The binder covers a patch of thioredoxin made up of the active-site segment, with its exposed tryptophan, and the neighbouring loops and helix edges. The target comes from the Terrabacteria group, and the binder is a nanobody, numbered sequentially along its chain.

Target sequence: MLKAYEGQDFNEVIGQDRFVLVDFFATWCGPCKMLMPQLEALSEEQKDVPMVKVDIDNYRALAKETYGITSVPTLVLFKDGVEVGRQSGFAPKENVWKWIQSFK

Starting nanobody: QVQLVESGGRLVQTGGSLRLSCAASGDTSSIGNMGWFRQAPGKEREFVAAIDWSTDKTYYADSVAGRFTISRDNAKNTVALQMNSLKPEDTAIYYCAALLDRYFAIDWDYWGQGTQVTVSS

The two are predicted to dock like this:
Amino acid sequence: MLKAYEGQDFNEVIGQDRFVLVDFFATWCGPCKMLMPQLEALSEEQKDVPMVKVDIDNYRALAKETYGITSVPTLVLFKDGVEVGRQSGFAPKENVWKWIQSFK
Amino acid sequence: QVQLVESGGRLVQTGGSLRLSCAASGDTSSIGNMGWFRQAPGKEREFVAAIDWSTDKTYYADSVAGRFTISRDNAKNTVALQMNSLKPEDTAIYYCAALLDRYFAIDWDYWGQGTQVTVSS
Repeated sequence: MLKAYEGQDFNEVIGQDRFVLVDFFATWCGPCKMLMPQLEALSEEQKDVPMVKVDIDNYRALAKETYGITSVPTLVLFKDGVEVGRQSGFAPKENVWKWIQSFK
Repeated sequence: QVQLVESGGRLVQTGGSLRLSCAASGDTSSIGNMGWFRQAPGKEREFVAAIDWSTDKTYYADSVAGRFTISRDNAKNTVALQMNSLKPEDTAIYYCAALLDRYFAIDWDYWGQGTQVTVSS
């Protein structure tokens, strides 16, 4: 399930499992809308990696100041609560999964 | 360089309607998106609506979906925001903005000066 971030303690969100994927997005972003069904599907296929989406217009300081997000969509992968990689732009779920697996 | 000028902000009653307009001038050939943001007193600026300049696809914040409509007039380089069923929480300064980069940078490139919309209860 791709869960929307709602303002909880973000350190608890990214530390909830060994790997957590975060999708920084905006509602005005066409490639973000294309990516969402890919991540919904991936999150149902691979339940060992929690997936969370963050609206950069609702959580601007978190996105821009804390994580240096400059464009959308940007996927950030956390391992044991620590960022290990990020990528921007649309990718199909198979490519996202291959990317995630490269950190295992 | 792009200049954006908003117009149409005024006082309206709850349930009323208002149409905002934004005229773009200068080097508009690089515009990828045009949109509207708003800022209420004491709050951060928030997204309202956007239109993709090449495809005419439209996007709306959840808070305004079904009530607001963004549209464009290609001949005039003008984007409009039709606001219906207005609520007091729609009270804000409304800013027109343009995004040149199709890379979807989170900081939009050009901004108007804003137009005040006040919705009375």

All structures and effects on binding here are computed, not measured. Each variant is compared with the parent sequence, the best design up to that point.

Q: What does p.Tyr59Leu/p.Ile106Val do to the starting nanobody?

A: Predicted affinity decreases sharply. In the parent sequence, CDR2's Tyr59 lies against target Thr27, Trp28 and Lys33, while CDR3's Ile106 nestles among target Ile56, Lys64 and Ile69 through Val72. Both swaps shrink a contacting side chain, but no reliable complex emerges to show which matters.

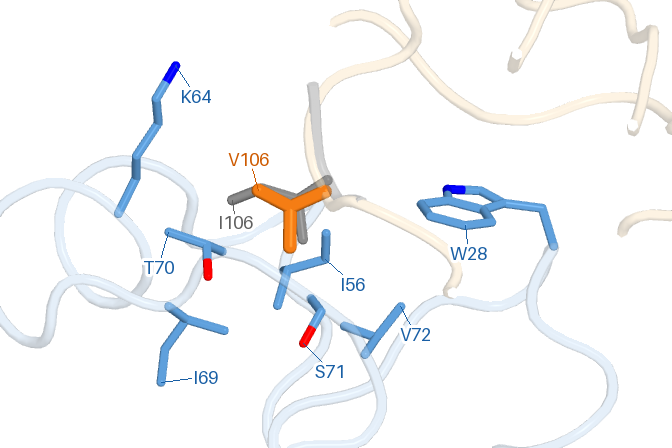
The p.Ile106Val swap near target Ile56, Lys64 and Ile69, with the old side chain gray, the new one orange and target residues blue. Here and below, any dashes link polar atoms that lie close in one sampled model; the text goes by what most predictions agree on, which may be fewer bonds.

Q: How does p.Ala50Asp fare in CDR2?

A: It brings a large decrease in predicted affinity. Ala50 only grazes target Trp28, and the aspartate variant cannot be placed with confidence. A charge may be poorly tolerated so near the ring.

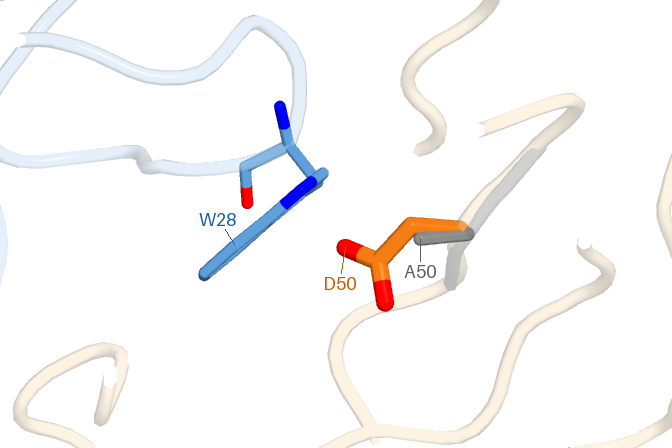
The p.Ala50Asp variant laid onto the earlier pose, beside target Trp28.

Q: What comes of p.Tyr59Arg/p.Phe104Leu?

A: Predicted affinity decreases steeply. CDR3's Phe104 normally rests on target Trp28, Cys29, Pro31 and Val72. Two interface rings go at once, and the uncertain pose leaves their roles unresolved.

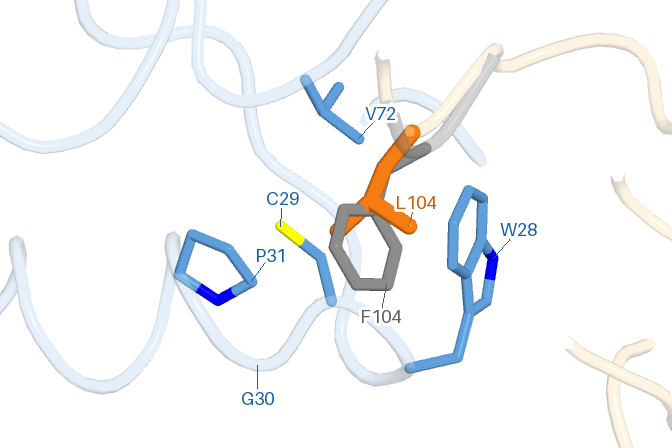
The p.Phe104Leu swap near target Trp28, Cys29, Pro31 and Val72.

Q: What about p.Tyr59Leu alone?

A: This swap suffices for a large decrease in predicted affinity, with no dependable pose. Branched leucine probably cannot reproduce tyrosine's reach across target Thr27, Trp28 and Lys33.

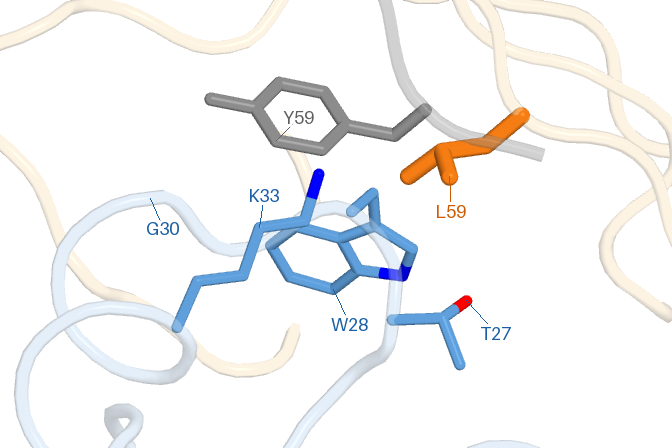
The p.Tyr59Leu swap near target Thr27, Trp28 and Lys33.

Q: How does p.Tyr59Gln/p.Phe104Leu compare?

A: Predicted affinity decreases. Gln59 keeps tyrosine's partners. Leu104 retains target Pro31, Val72 and the backbone hydrogen bond to Val72, but loses Trp28 and Cys29. That suggests a ring spans this surface better, though either swap could contribute.

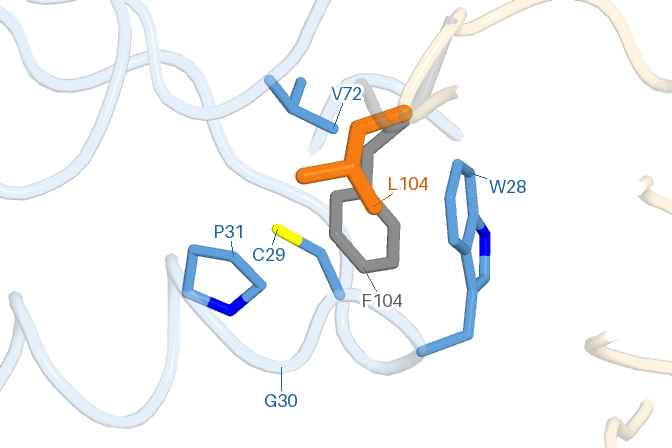
The p.Phe104Leu swap beside target Trp28 through Pro31 and Val72.

Q: What happens with p.Ile106Leu?

A: There is a steep decrease in predicted affinity, and no trustworthy pose. Besides its packing, Ile106 hydrogen-bonds through its backbone to target Arg60 and the backbone of Thr70. Leucine is the same size but branches differently, so shape appears to matter.

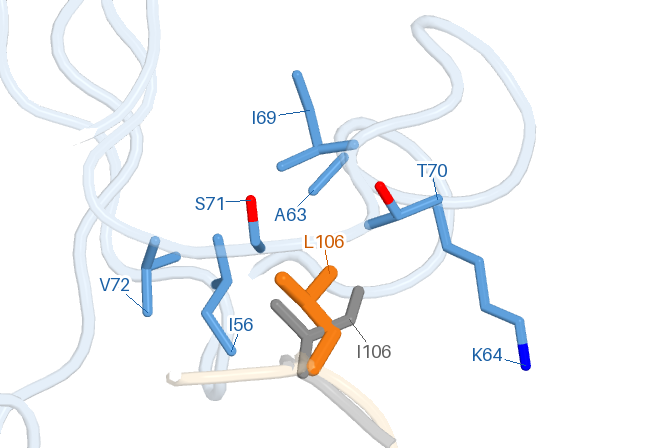
The p.Ile106Leu swap among target Ile56, Lys64 and Ile69 through Val72.

Q: What is the effect of p.Phe104Tyr/p.Ala105Ser?

A: Predicted affinity increases, and this variant becomes the parent sequence. Tyr104 keeps all of phenylalanine's contacts, while Ser105, like alanine, just brushes target Trp28, Thr70 and Ser71. The added hydroxyls may suit a partly exposed surface, but no new contact explains the gain.

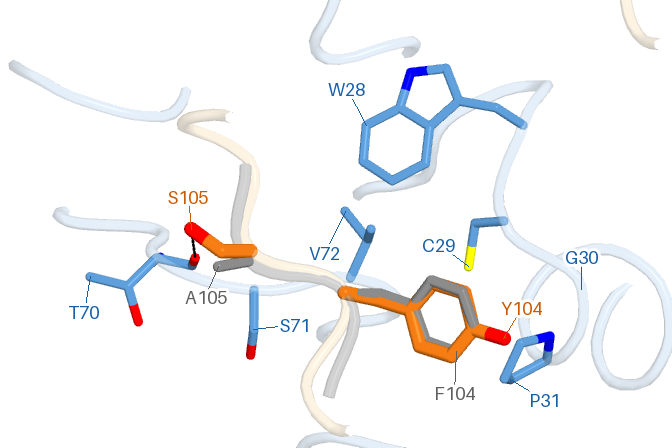
The p.Phe104Tyr/p.Ala105Ser swaps near target Trp28, Pro31, Thr70 and Val72.

Q: Where does p.Asn33Leu/p.Tyr103Asn lead?

A: Predicted affinity increases, so both swaps are kept. In CDR1, Leu33 presses against target Trp28, which asparagine hardly reached. CDR3's position 103 stays marginal to target Ser71 and Val72. Extra nonpolar contact with the tryptophan is a plausible cause, although neither swap is tested alone.

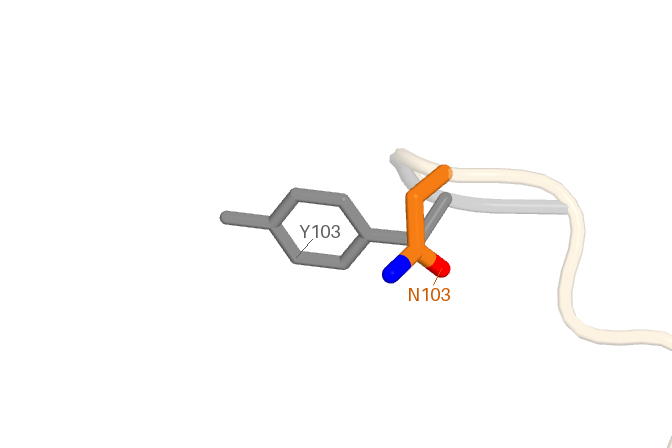
The p.Tyr103Asn swap, with no target residue close enough to draw.

Q: How does CDR2 take p.Asp52Asn/p.Thr55Gly?

A: Predicted affinity decreases. Neither position touches the target consistently, before or after. Yet binder Tyr59 loses target Lys33, Tyr104 loses Trp28, and Ile106 loses Ile69, perhaps because an altered loop shifts how the nanobody sits.

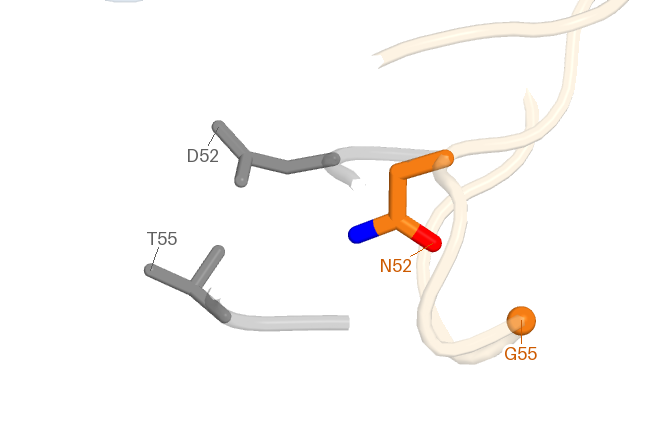
The p.Asp52Asn/p.Thr55Gly swaps, with no target residue near enough to show.

Q: And p.Leu33Gln/p.Asp52Leu?

A: The result is a decrease in predicted affinity. Gln33 trades packing against target Trp28 for a hydrogen bond to its backbone, and binder Tyr104 also loses that tryptophan. Position 52 remains out of contact. Nonpolar cover may be worth more than the bond, but the second swap clouds the comparison.

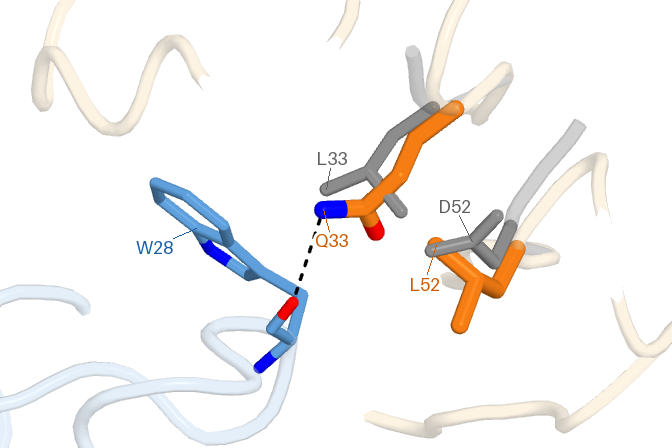
The p.Leu33Gln/p.Asp52Leu swaps, with target Trp28.

Q: What follows from p.Tyr59Phe/p.Asp107Ser?

A: Predicted affinity decreases greatly. Phe59 holds target Thr27 and Trp28 but not Lys33, and CDR3's Ser107 forfeits aspartate's salt bridges to target Arg60 and Lys64. Binder Lys57 now sits near the like-charged target Lys33, while binder Tyr104 and Ile106 lose Trp28 and Ile69 respectively. The missing charge pairs are a likely contributor.

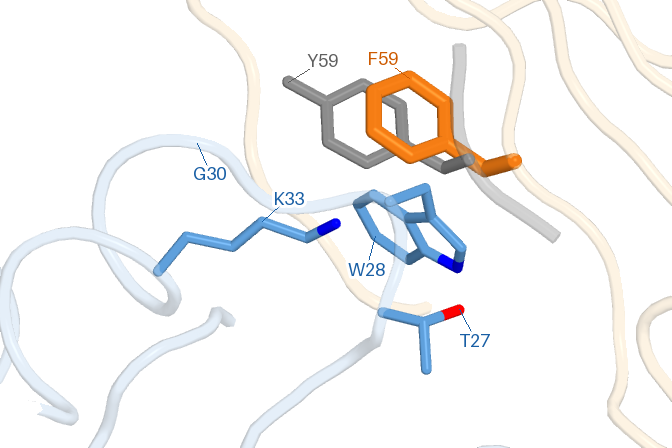
The p.Tyr59Phe swap near target Thr27, Trp28 and Lys33.

Q: What does p.Lys57Ile do in CDR2?

A: Predicted affinity increases, and Ile57 joins the parent sequence. Neither residue makes lasting contact with the target. Removing a positive charge that can approach target Lys33 might help, but this is only an inference.

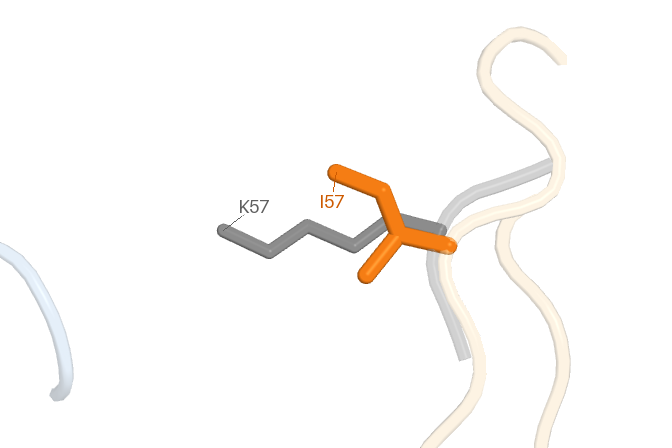
The p.Lys57Ile swap, with no target residue within drawing range.

Q: How does p.Leu99Tyr fare in CDR3?

A: It produces a decrease in predicted affinity. Tyr99 leans on target Trp28 as leucine did, but binder Tyr104 loses its contact there. The bulkier ring may crowd the arrangement around the tryptophan.

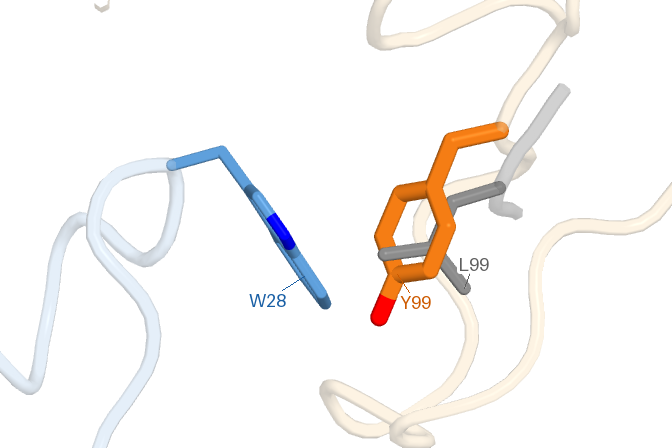
The p.Leu99Tyr swap beside target Trp28.

Q: What about p.Ala50Arg?

A: Predicted affinity decreases sharply, and no convincing pose remains. Both charges have now fared badly here, suggesting that the space beside target Trp28 suits something small and neutral.

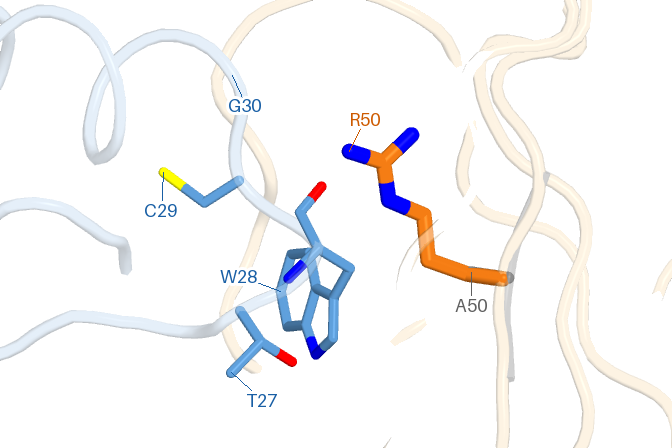
The p.Ala50Arg variant laid onto the earlier pose, near target Thr27 through Gly30.

Q: What comes of p.Gly32Phe in CDR1?

A: An increase in predicted affinity carries Phe32 into the parent sequence. Neither glycine nor phenylalanine touches the target regularly, so contacts offer no explanation. Replacing flexible glycine might steady the loop bearing binder Leu33.

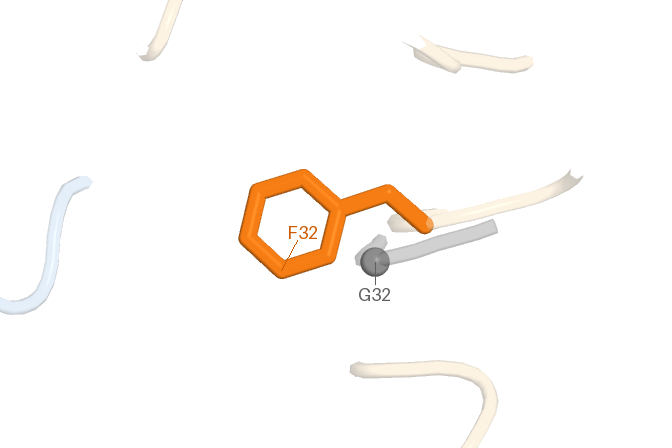
The p.Gly32Phe swap, with no target residue close enough to appear.

Q: What happens when p.Tyr104Phe/p.Ser105Ala restores the starting residues?

A: Predicted affinity decreases by a wide margin. Both positions keep their partners, and binder Asp107 even adds packing against target Lys64. The hydroxyl-bearing pair is again favored, although the contacts do not reveal why or which member counts.

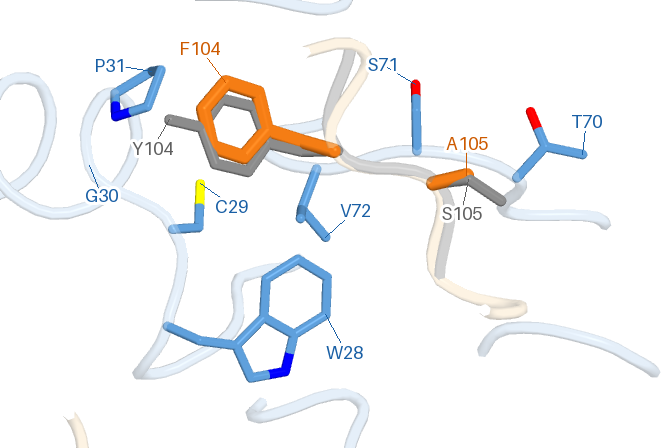
The p.Tyr104Phe/p.Ser105Ala swaps near target Trp28, Pro31, Thr70 and Val72.

Q: How does p.Ile106Val/p.Asp107Ser compare?

A: The decrease in predicted affinity is large. Shorter Val106 loses its packing on target Lys64 and its backbone bond to Arg60. Ser107 offers only a hydrogen bond to Lys64 in place of the salt bridges, and binder framework Arg45 ends up near target Arg60. Lost packing and poorer charge pairing probably both count.

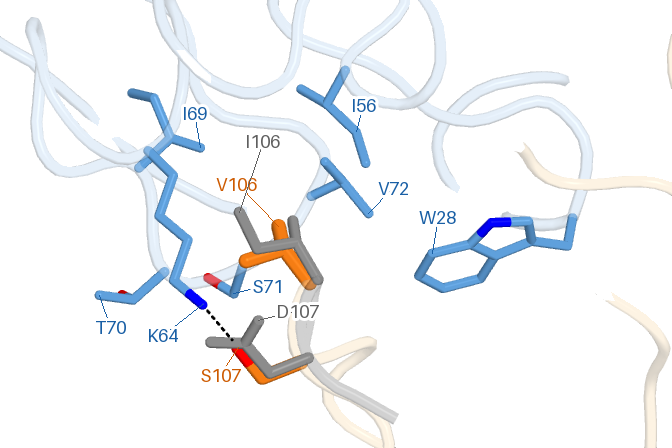
The p.Ile106Val/p.Asp107Ser swaps near target Ile56, Lys64 and Thr70.

Q: What is the effect of p.Ile106Pro?

A: Predicted affinity decreases heavily. Pro106 still meets target Ile56 and Ile69 through Ser71, but loses Lys64 and the hydrogen bonds to Arg60 and Thr70. Binder Arg45 again approaches target Arg60. Proline has no backbone NH and restricts the chain, which probably disrupts pairing with the target loop.

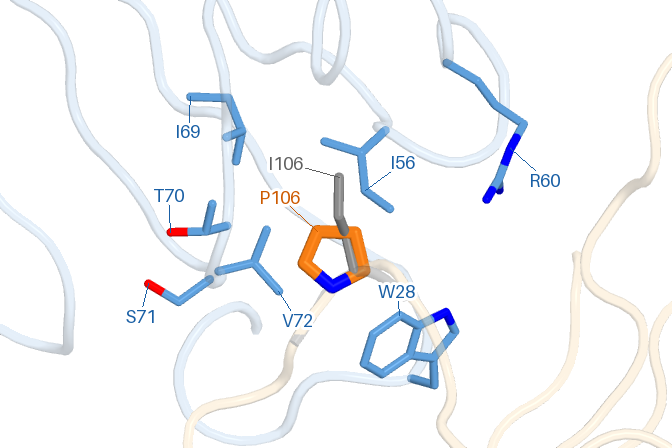
The p.Ile106Pro swap near target Ile56, Arg60 and Thr70.

The best design overall carries p.Gly32Phe/p.Asn33Leu/p.Lys57Ile/p.Tyr103Asn/p.Phe104Tyr/p.Ala105Ser. Its predicted affinity is far above that of the starting nanobody, and its interface is modelled with confidence.

Final nanobody: QVQLVESGGRLVQTGGSLRLSCAASGDTSSIFLMGWFRQAPGKEREFVAAIDWSTDITYYADSVAGRFTISRDNAKNTVALQMNSLKPEDTAIYYCAALLDRNYSIDWDYWGQGTQVTVSS

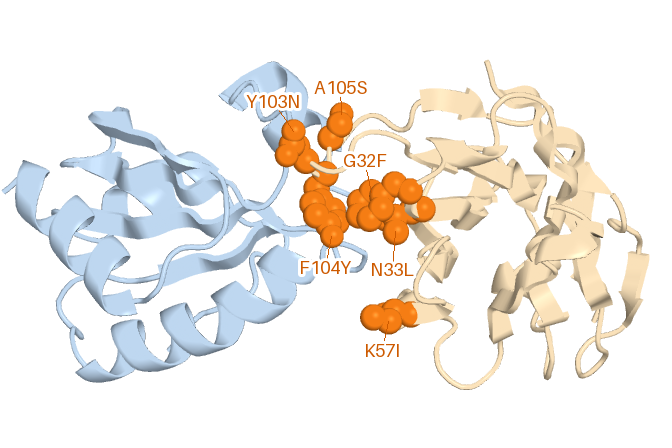
The whole final complex, with the target pale blue, the binder pale orange and side chains that differ from the start as orange spheres.

The predictions favor a binder that surrounds target Trp28 with nonpolar and aromatic side chains, here Leu33, Phe47, Tyr59, Leu99, Tyr104 and Trp108. Binder Tyr59 also reaches target Thr27 and Lys33, while Tyr104, favored together with Ser105, covers Cys29 and Pro31. CDR3 pairs its backbone with target Val72 and Thr70 through positions 104 and 106. Isoleucine gives the preferred shape at 106, and an acidic residue at 107 complements target Arg60 and Lys64. Away from direct contact, binder Phe32 and Ile57 are favored for less certain reasons.

The predictions argue against charged, larger residues at binder position 50, leucine at 59, tyrosine at 99, and leucine or proline at 106. With less certainty, since the swaps came in pairs, they also discourage losing the ring at 104, the charge at 107 or the aspartate at 52.